Interviewer: The target is a GNAT family acetyltransferase from Bacteroidota.

Target sequence: MVQTRLGNSSDISGVLELQGQNLYKYLSDEELINGFVTTPFTKDQIEKIIEQKGLFVCLNEQGTVVAYVFAGSWDYFSQWEIFNVMTSRFPNLRFGNVPVTTANSFQYGPICIHKDYRGQGIINRIFEAMRLVFVEKYPISITFINKINAISERAHTQKLGWQIVDEFEYNDKTYIALAFDMTKSVMKKS

Starting binder: MPSSFLSAEDQREIYEAIERYAGDDEERLLALSRSFDWFLAAVGDSGDDEFGREFARRLLRVLQRR

Designer: Every structure and outcome here is a computed prediction, not an experimental measurement.

Interviewer: What does E27D+A42S do?

Designer: The modelled interface deteriorates sharply. Both edits sit in the binder's second helix. E27 lies against target R118 and hydrogen-bonds to the backbone of G119 and G121, whereas the shorter aspartate only touches G119. S42 keeps little of alanine's contact with target T38. Lost reach may matter, but either edit could be responsible.

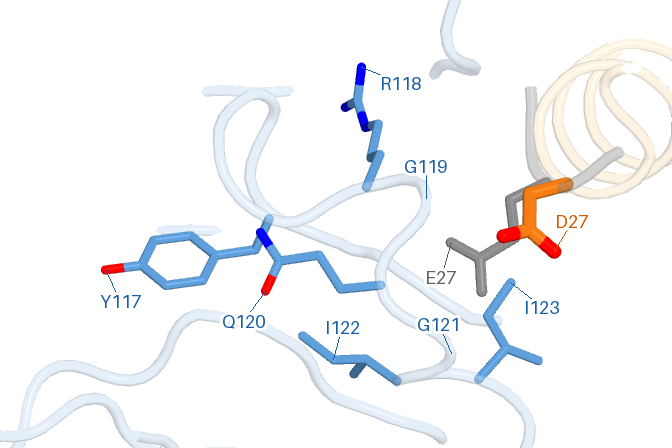
E27D beside target R118, G119 and G121, with the old side chain gray, the new one orange and target residues blue. These views use one predicted model apiece and draw its polar contacts as dashes; the discussion ignores those that don't recur across predictions.

Interviewer: And W38V+F55L?

Designer: Computed binding goes down. W38, in the second helix, nestles against target F83, G109, P110 and F144, and valine holds none of them. In the third helix, L55 retains phenylalanine's partners, target Y24, L32 and F36, so I suspect the missing tryptophan ring.

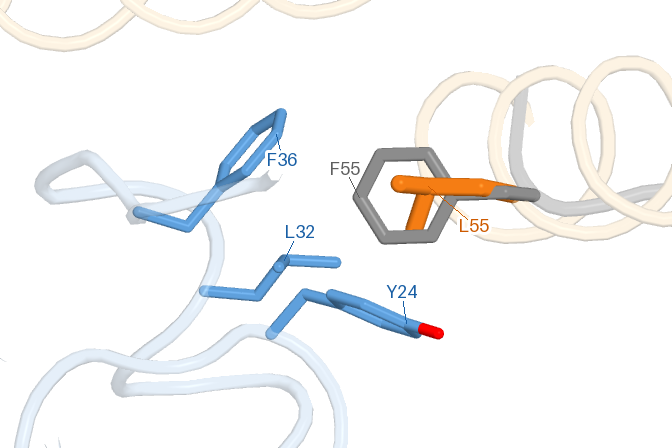
F55L with target Y24, L32 and F36.

Interviewer: How about D37E+F39I, both in the second helix?

Designer: The calculation strongly disfavors it and cannot place the binder reliably. Originally, D37 fits against target I145, N146 and N149, hydrogen-bonding to N149, while F39 rests on Y24 and T38. A longer acid or a branched replacement for the ring might spoil that fit, but there are no dependable new contacts to check.

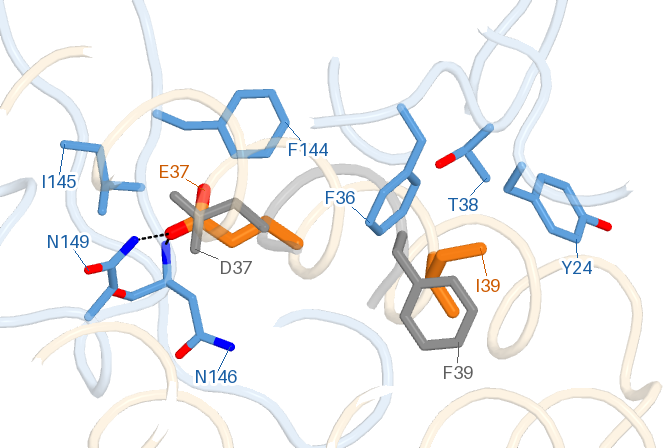
D37E+F39I with target Y24, T38, N146 and N149.

Interviewer: What happens with F36I+D45L?

Designer: It is expected to be a much weaker binder, again with an uncertain placement. In the second helix, binder F36 only grazes the target's own F36, while D45 hydrogen-bonds to target Y170 and N171. Leucine's side chain cannot make such bonds, though isoleucine might also disturb the binder's fold.

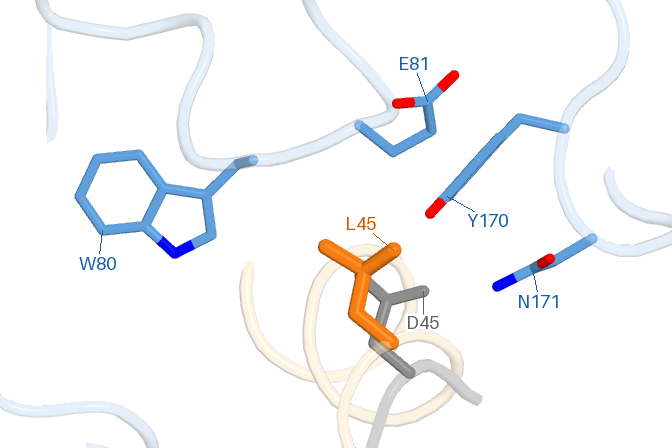
D45L with target W80, E81, Y170 and N171.

Interviewer: What about R28Q+L59E?

Designer: This is predicted to weaken binding. In the second helix, Q28 removes a positive charge near target R118 and settles against it, but gives up arginine's hydrogen bond to N34. In the third, L59 covers target L32 and F36, while glutamate touches only F36. A charge on that greasy patch is plausibly costly.

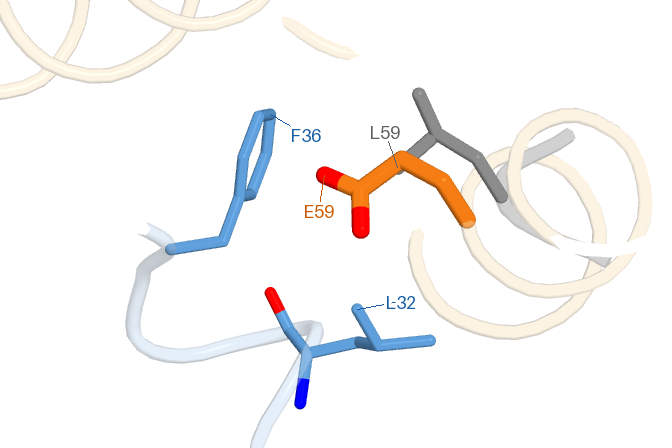
L59E with target L32 and F36.

Interviewer: How does E27S+D37L fare?

Designer: Computed binding drops steeply. Neither new residue holds a steady contact, so E27's hydrogen bonds to the target's glycine loop and D37's to N149 disappear. Binder Y15 also loses its bond to target N146. The acids look useful, though this pair cannot separate their contributions.

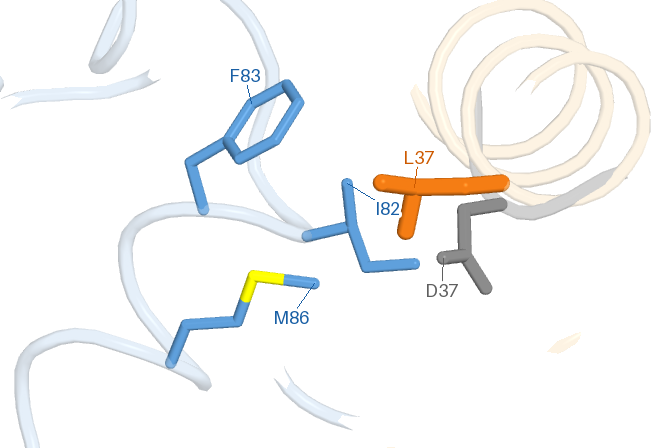
D37L near target I82, F83 and M86, with the earlier binder overlaid on this design's pose.

Interviewer: And R12E+L40H?

Designer: The modelled interface deteriorates greatly, which the edited residues' contacts don't explain. E12, in the first helix, still touches target I148. H40, in the second, stays against target K173 and adds a hydrogen bond to Y175. However, the binder shifts, and W38 loses target G109 while A42 loses T38.

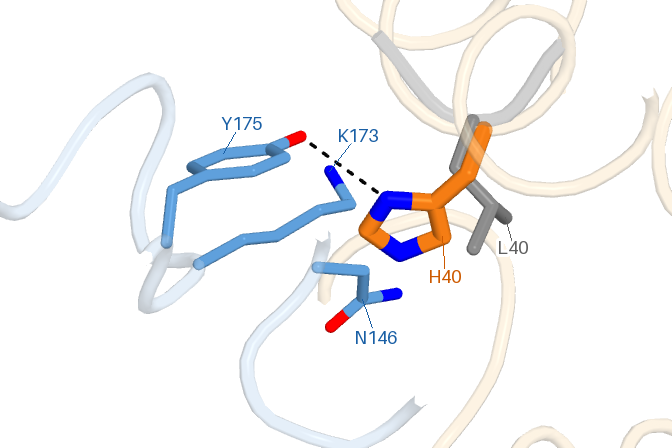
L40H with target N146, K173 and Y175.

Interviewer: What comes of S35R+G44D, in the second helix?

Designer: The modelled interface improves, and this becomes the running best. Serine hydrogen-bonds to the backbone of target F36; arginine still lies against F36 but reaches the backbone of I111 instead. G44 hardly meets target N171, whereas aspartate hydrogen-bonds to it, contacts Y170 and forms a salt bridge with K173. Either edit could supply the gain, which comes despite binder E19 losing its salt bridge to target R154.

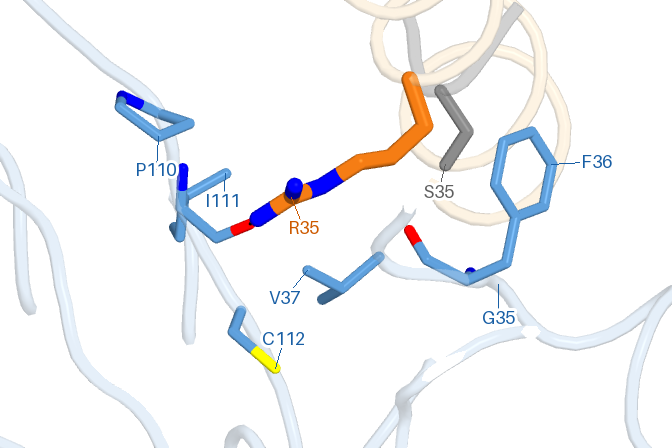
S35R with target F36, P110 and I111.

Interviewer: With those carried forward, what does A42P+F55G do?

Designer: It is heavily disfavored by the calculation. Glycine gives up nearly all of F55's packing on target Y24, L32, F36 and T38. P42 leaves target T39 and only brushes N171. Proline and glycine both tend to destabilize helices, so the binder's shape may suffer too.

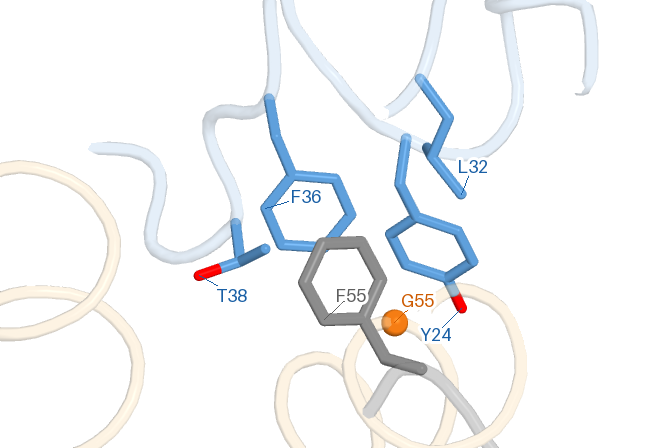
F55G with target Y24, L32, F36 and T38.

Interviewer: How about E27Y+L29M?

Designer: Computed binding falls. Tyrosine spreads over target I113, R118 and I123 but loses glutamate's hydrogen bond to the G119 backbone. Nearby, M29 touches target I151 just as leucine does. The added packing may not repay the lost polar contact, though methionine could contribute to the decline.

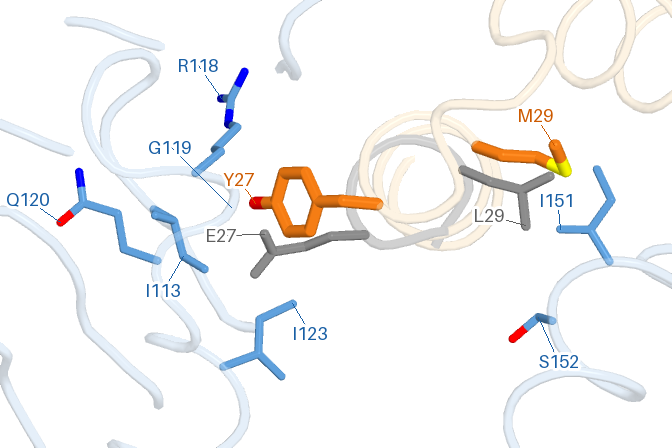
E27Y+L29M with target I113, R118, G119, I123 and I151.

Interviewer: And E26Q+R65E?

Designer: Computed binding is essentially unchanged, so the running best stays. E26, in the second helix, loses its salt bridge to target K159, and R65, at the end of the third, loses its bridge to D29. Neither replacement makes much contact, suggesting these charge pairs are dispensable.

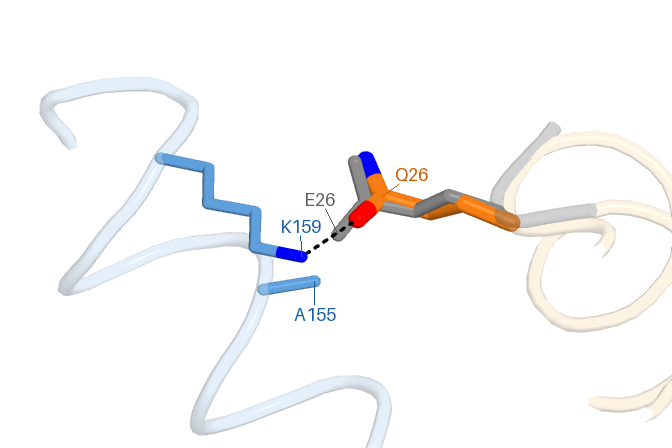
E26Q with target A155 and K159.

Interviewer: What happens with P2V+W38M?

Designer: This is predicted to weaken binding greatly, and no trustworthy placement emerges. P2, in the binder's opening loop, scarcely touches target D172, so W38 is the likelier cause. Methionine is hydrophobic, but like valine it lacks a broad ring to lay against target F83, P110 and F144.

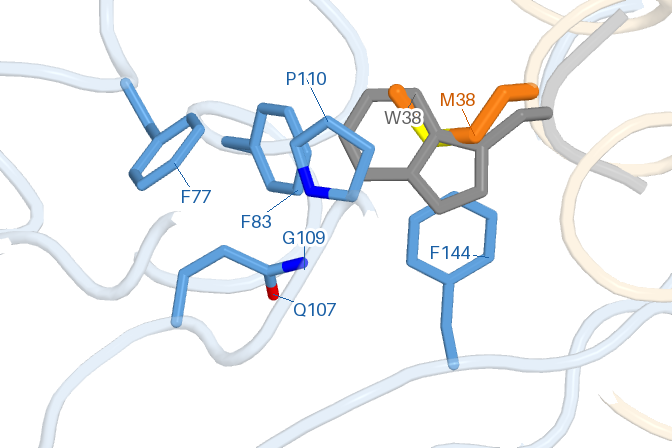
W38M with target F83, G109, P110 and F144.

Interviewer: What about R28E+F51Y?

Designer: The modelled interface deteriorates badly. Position 28 makes little contact with either charge. In the third helix, Y51 keeps target Y24 but trades T38 for K25. Those small changes hardly explain the result, although binder R35 also loses its bond to target I111 and now sits near the like-charged R118.

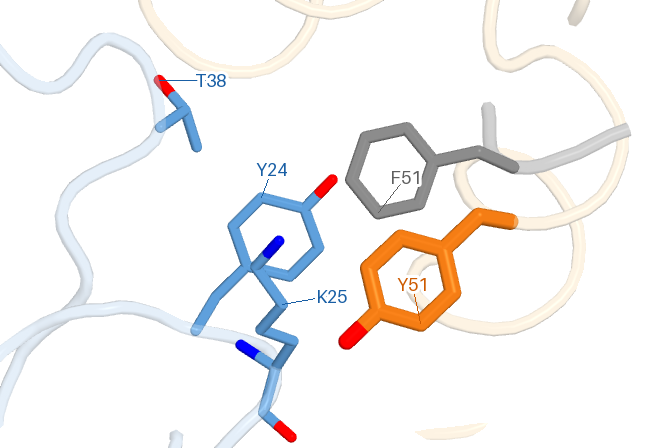
F51Y with target Y24, K25 and T38.

Interviewer: How does V62P+L63V fare?

Designer: It is expected to be a far weaker binder, with no reliable placement. In the running best, V62 touches target D29 and I33, and L63 also rests on I33. Proline may break the third helix here, and valine offers less reach than leucine.

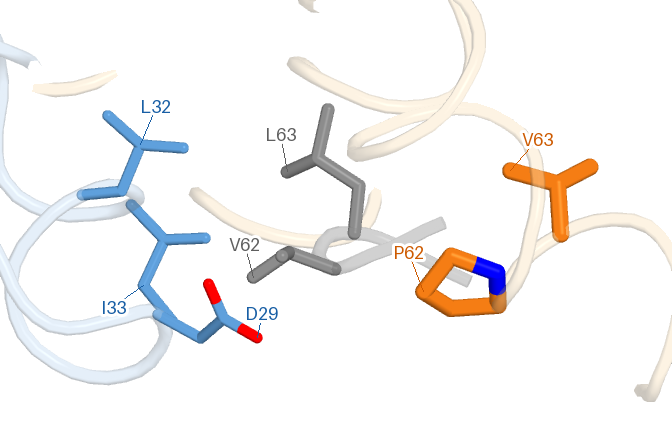
V62P+L63V with target D29, L32 and I33, the variant overlaid on the earlier design's pose.

Interviewer: And F5A+L40D?

Designer: The calculation disfavors it strongly, leaving the binder's position unresolved. Beforehand, L40 lies against target K173, which F5, in the opening loop, only skims. An acid beside lysine sounds attractive, but both edits remove hydrophobic bulk that may support the interface or the binder's own core.

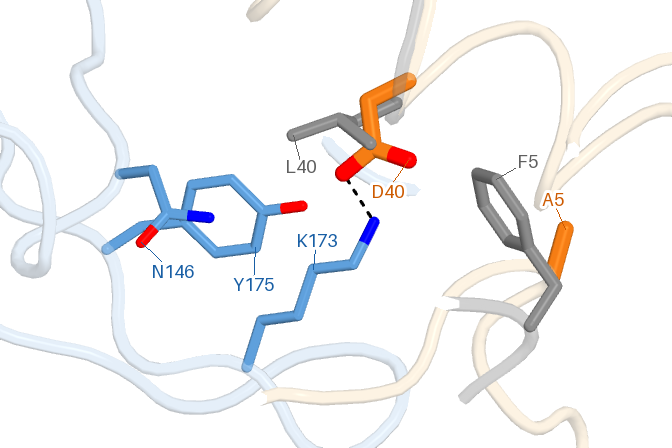
F5A+L40D with target N146, K173 and Y175.

Interviewer: What does A8K+D45Q do?

Designer: Computed binding goes up, making this the running best. In the first helix, lysine rests against target I148, which alanine barely reaches. Q45 exchanges aspartate's hydrogen bond to target Y170 for bonds to the backbone of Q79 and E81, and packs against W80 and E81. A longer, neutral amide plausibly suits a site beside that acidic residue, though the gain belongs to the pair.

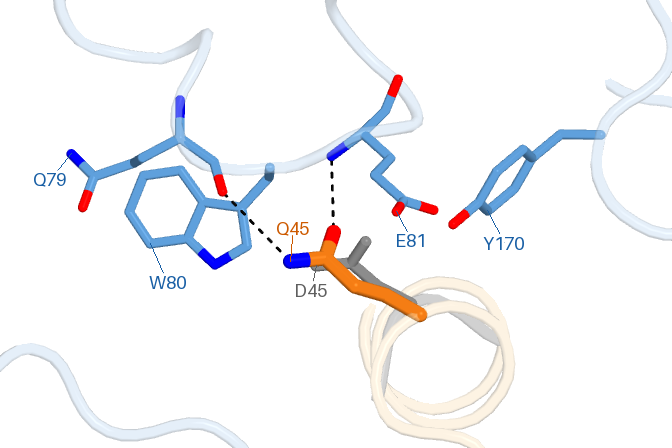
D45Q with target Q79, W80, E81 and Y170.

Interviewer: Building on that, how about A31Q+R34W, in the second helix?

Designer: This is predicted to weaken binding. Q31 gains a hydrogen bond to the backbone of target I113, where alanine has no steady contact. But R34 hydrogen-bonds to target T143 and the F144 backbone and touches I145, and tryptophan trades all that for packing on I111. Losing arginine's grip on the strand probably outweighs the additions.

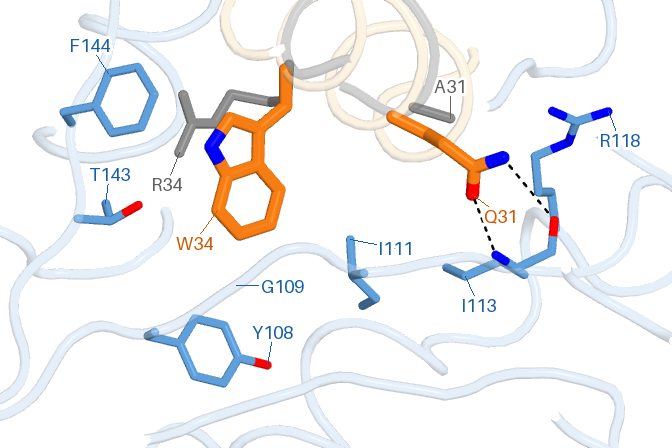
A31Q+R34W with target I111, I113, T143 and F144.

Interviewer: And E27D+F39V?

Designer: Computed binding falls sharply, and the local contacts don't say why. This time D27 keeps the bond to target G119 and the contact with I123, adding I113 and R118, so short reach is no general explanation for aspartate. V39 keeps target T38 and adds F36. Elsewhere, binder R35, A42 and F55 lose target P110, T39 and L32 respectively, hinting at a subtly poorer fit.

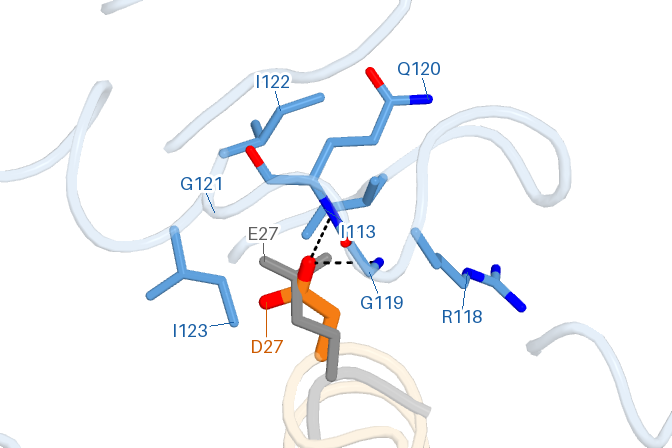
E27D with target I113, R118, G119 and I123.

Interviewer: Which design comes out best overall?

Designer: The one carrying S35R+G44D+A8K+D45Q. Its modelled interface is confident, and it is expected to be a stronger binder than the starting design.

Its sequence is: MPSSFLSKEDQREIYEAIERYAGDDEERLLALSRRFDWFLAAVDQSGDDEFGREFARRLLRVLQRR

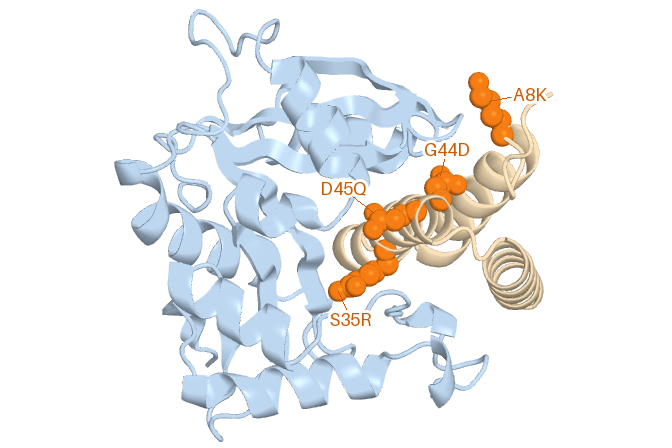
The whole complex, with the target pale blue, the binder pale orange and side chains that differ from the start as orange spheres.

Interviewer: What does this target want from a binder?

Designer: Since the edits come in pairs, single-position lessons are inferences. The predictions favor a second helix with a large aromatic, W38, against target F83, P110 and F144, surrounded by well-placed polar groups. Binder R34 and R35 reach the target's strands, D37 meets N149, and E27 meets the G119 backbone. Further along, they favor an acid at binder position 44 beside target K173 and a neutral amide at 45 beside Q79 to E81.

On the flanks, the favored designs keep F51, F55, L59, V62 and L63 over the target's hydrophobic Y24, L32, I33 and F36. They also keep F39 against target T38 and L40 against K173. From the first helix, Q11 and Y15 hydrogen-bond to target N146, and K8 lies against I148. The salt bridges from binder E26 and R65 appear optional.

The calculation disfavors designs that shrink W38, put charge on the hydrophobic patch, or introduce proline or glycine into the helices. Even conservative swaps at binder positions 27, 37 and 39 appear only in disfavored designs, and an extra contact is no guarantee of better predicted binding when the surrounding fit is lost.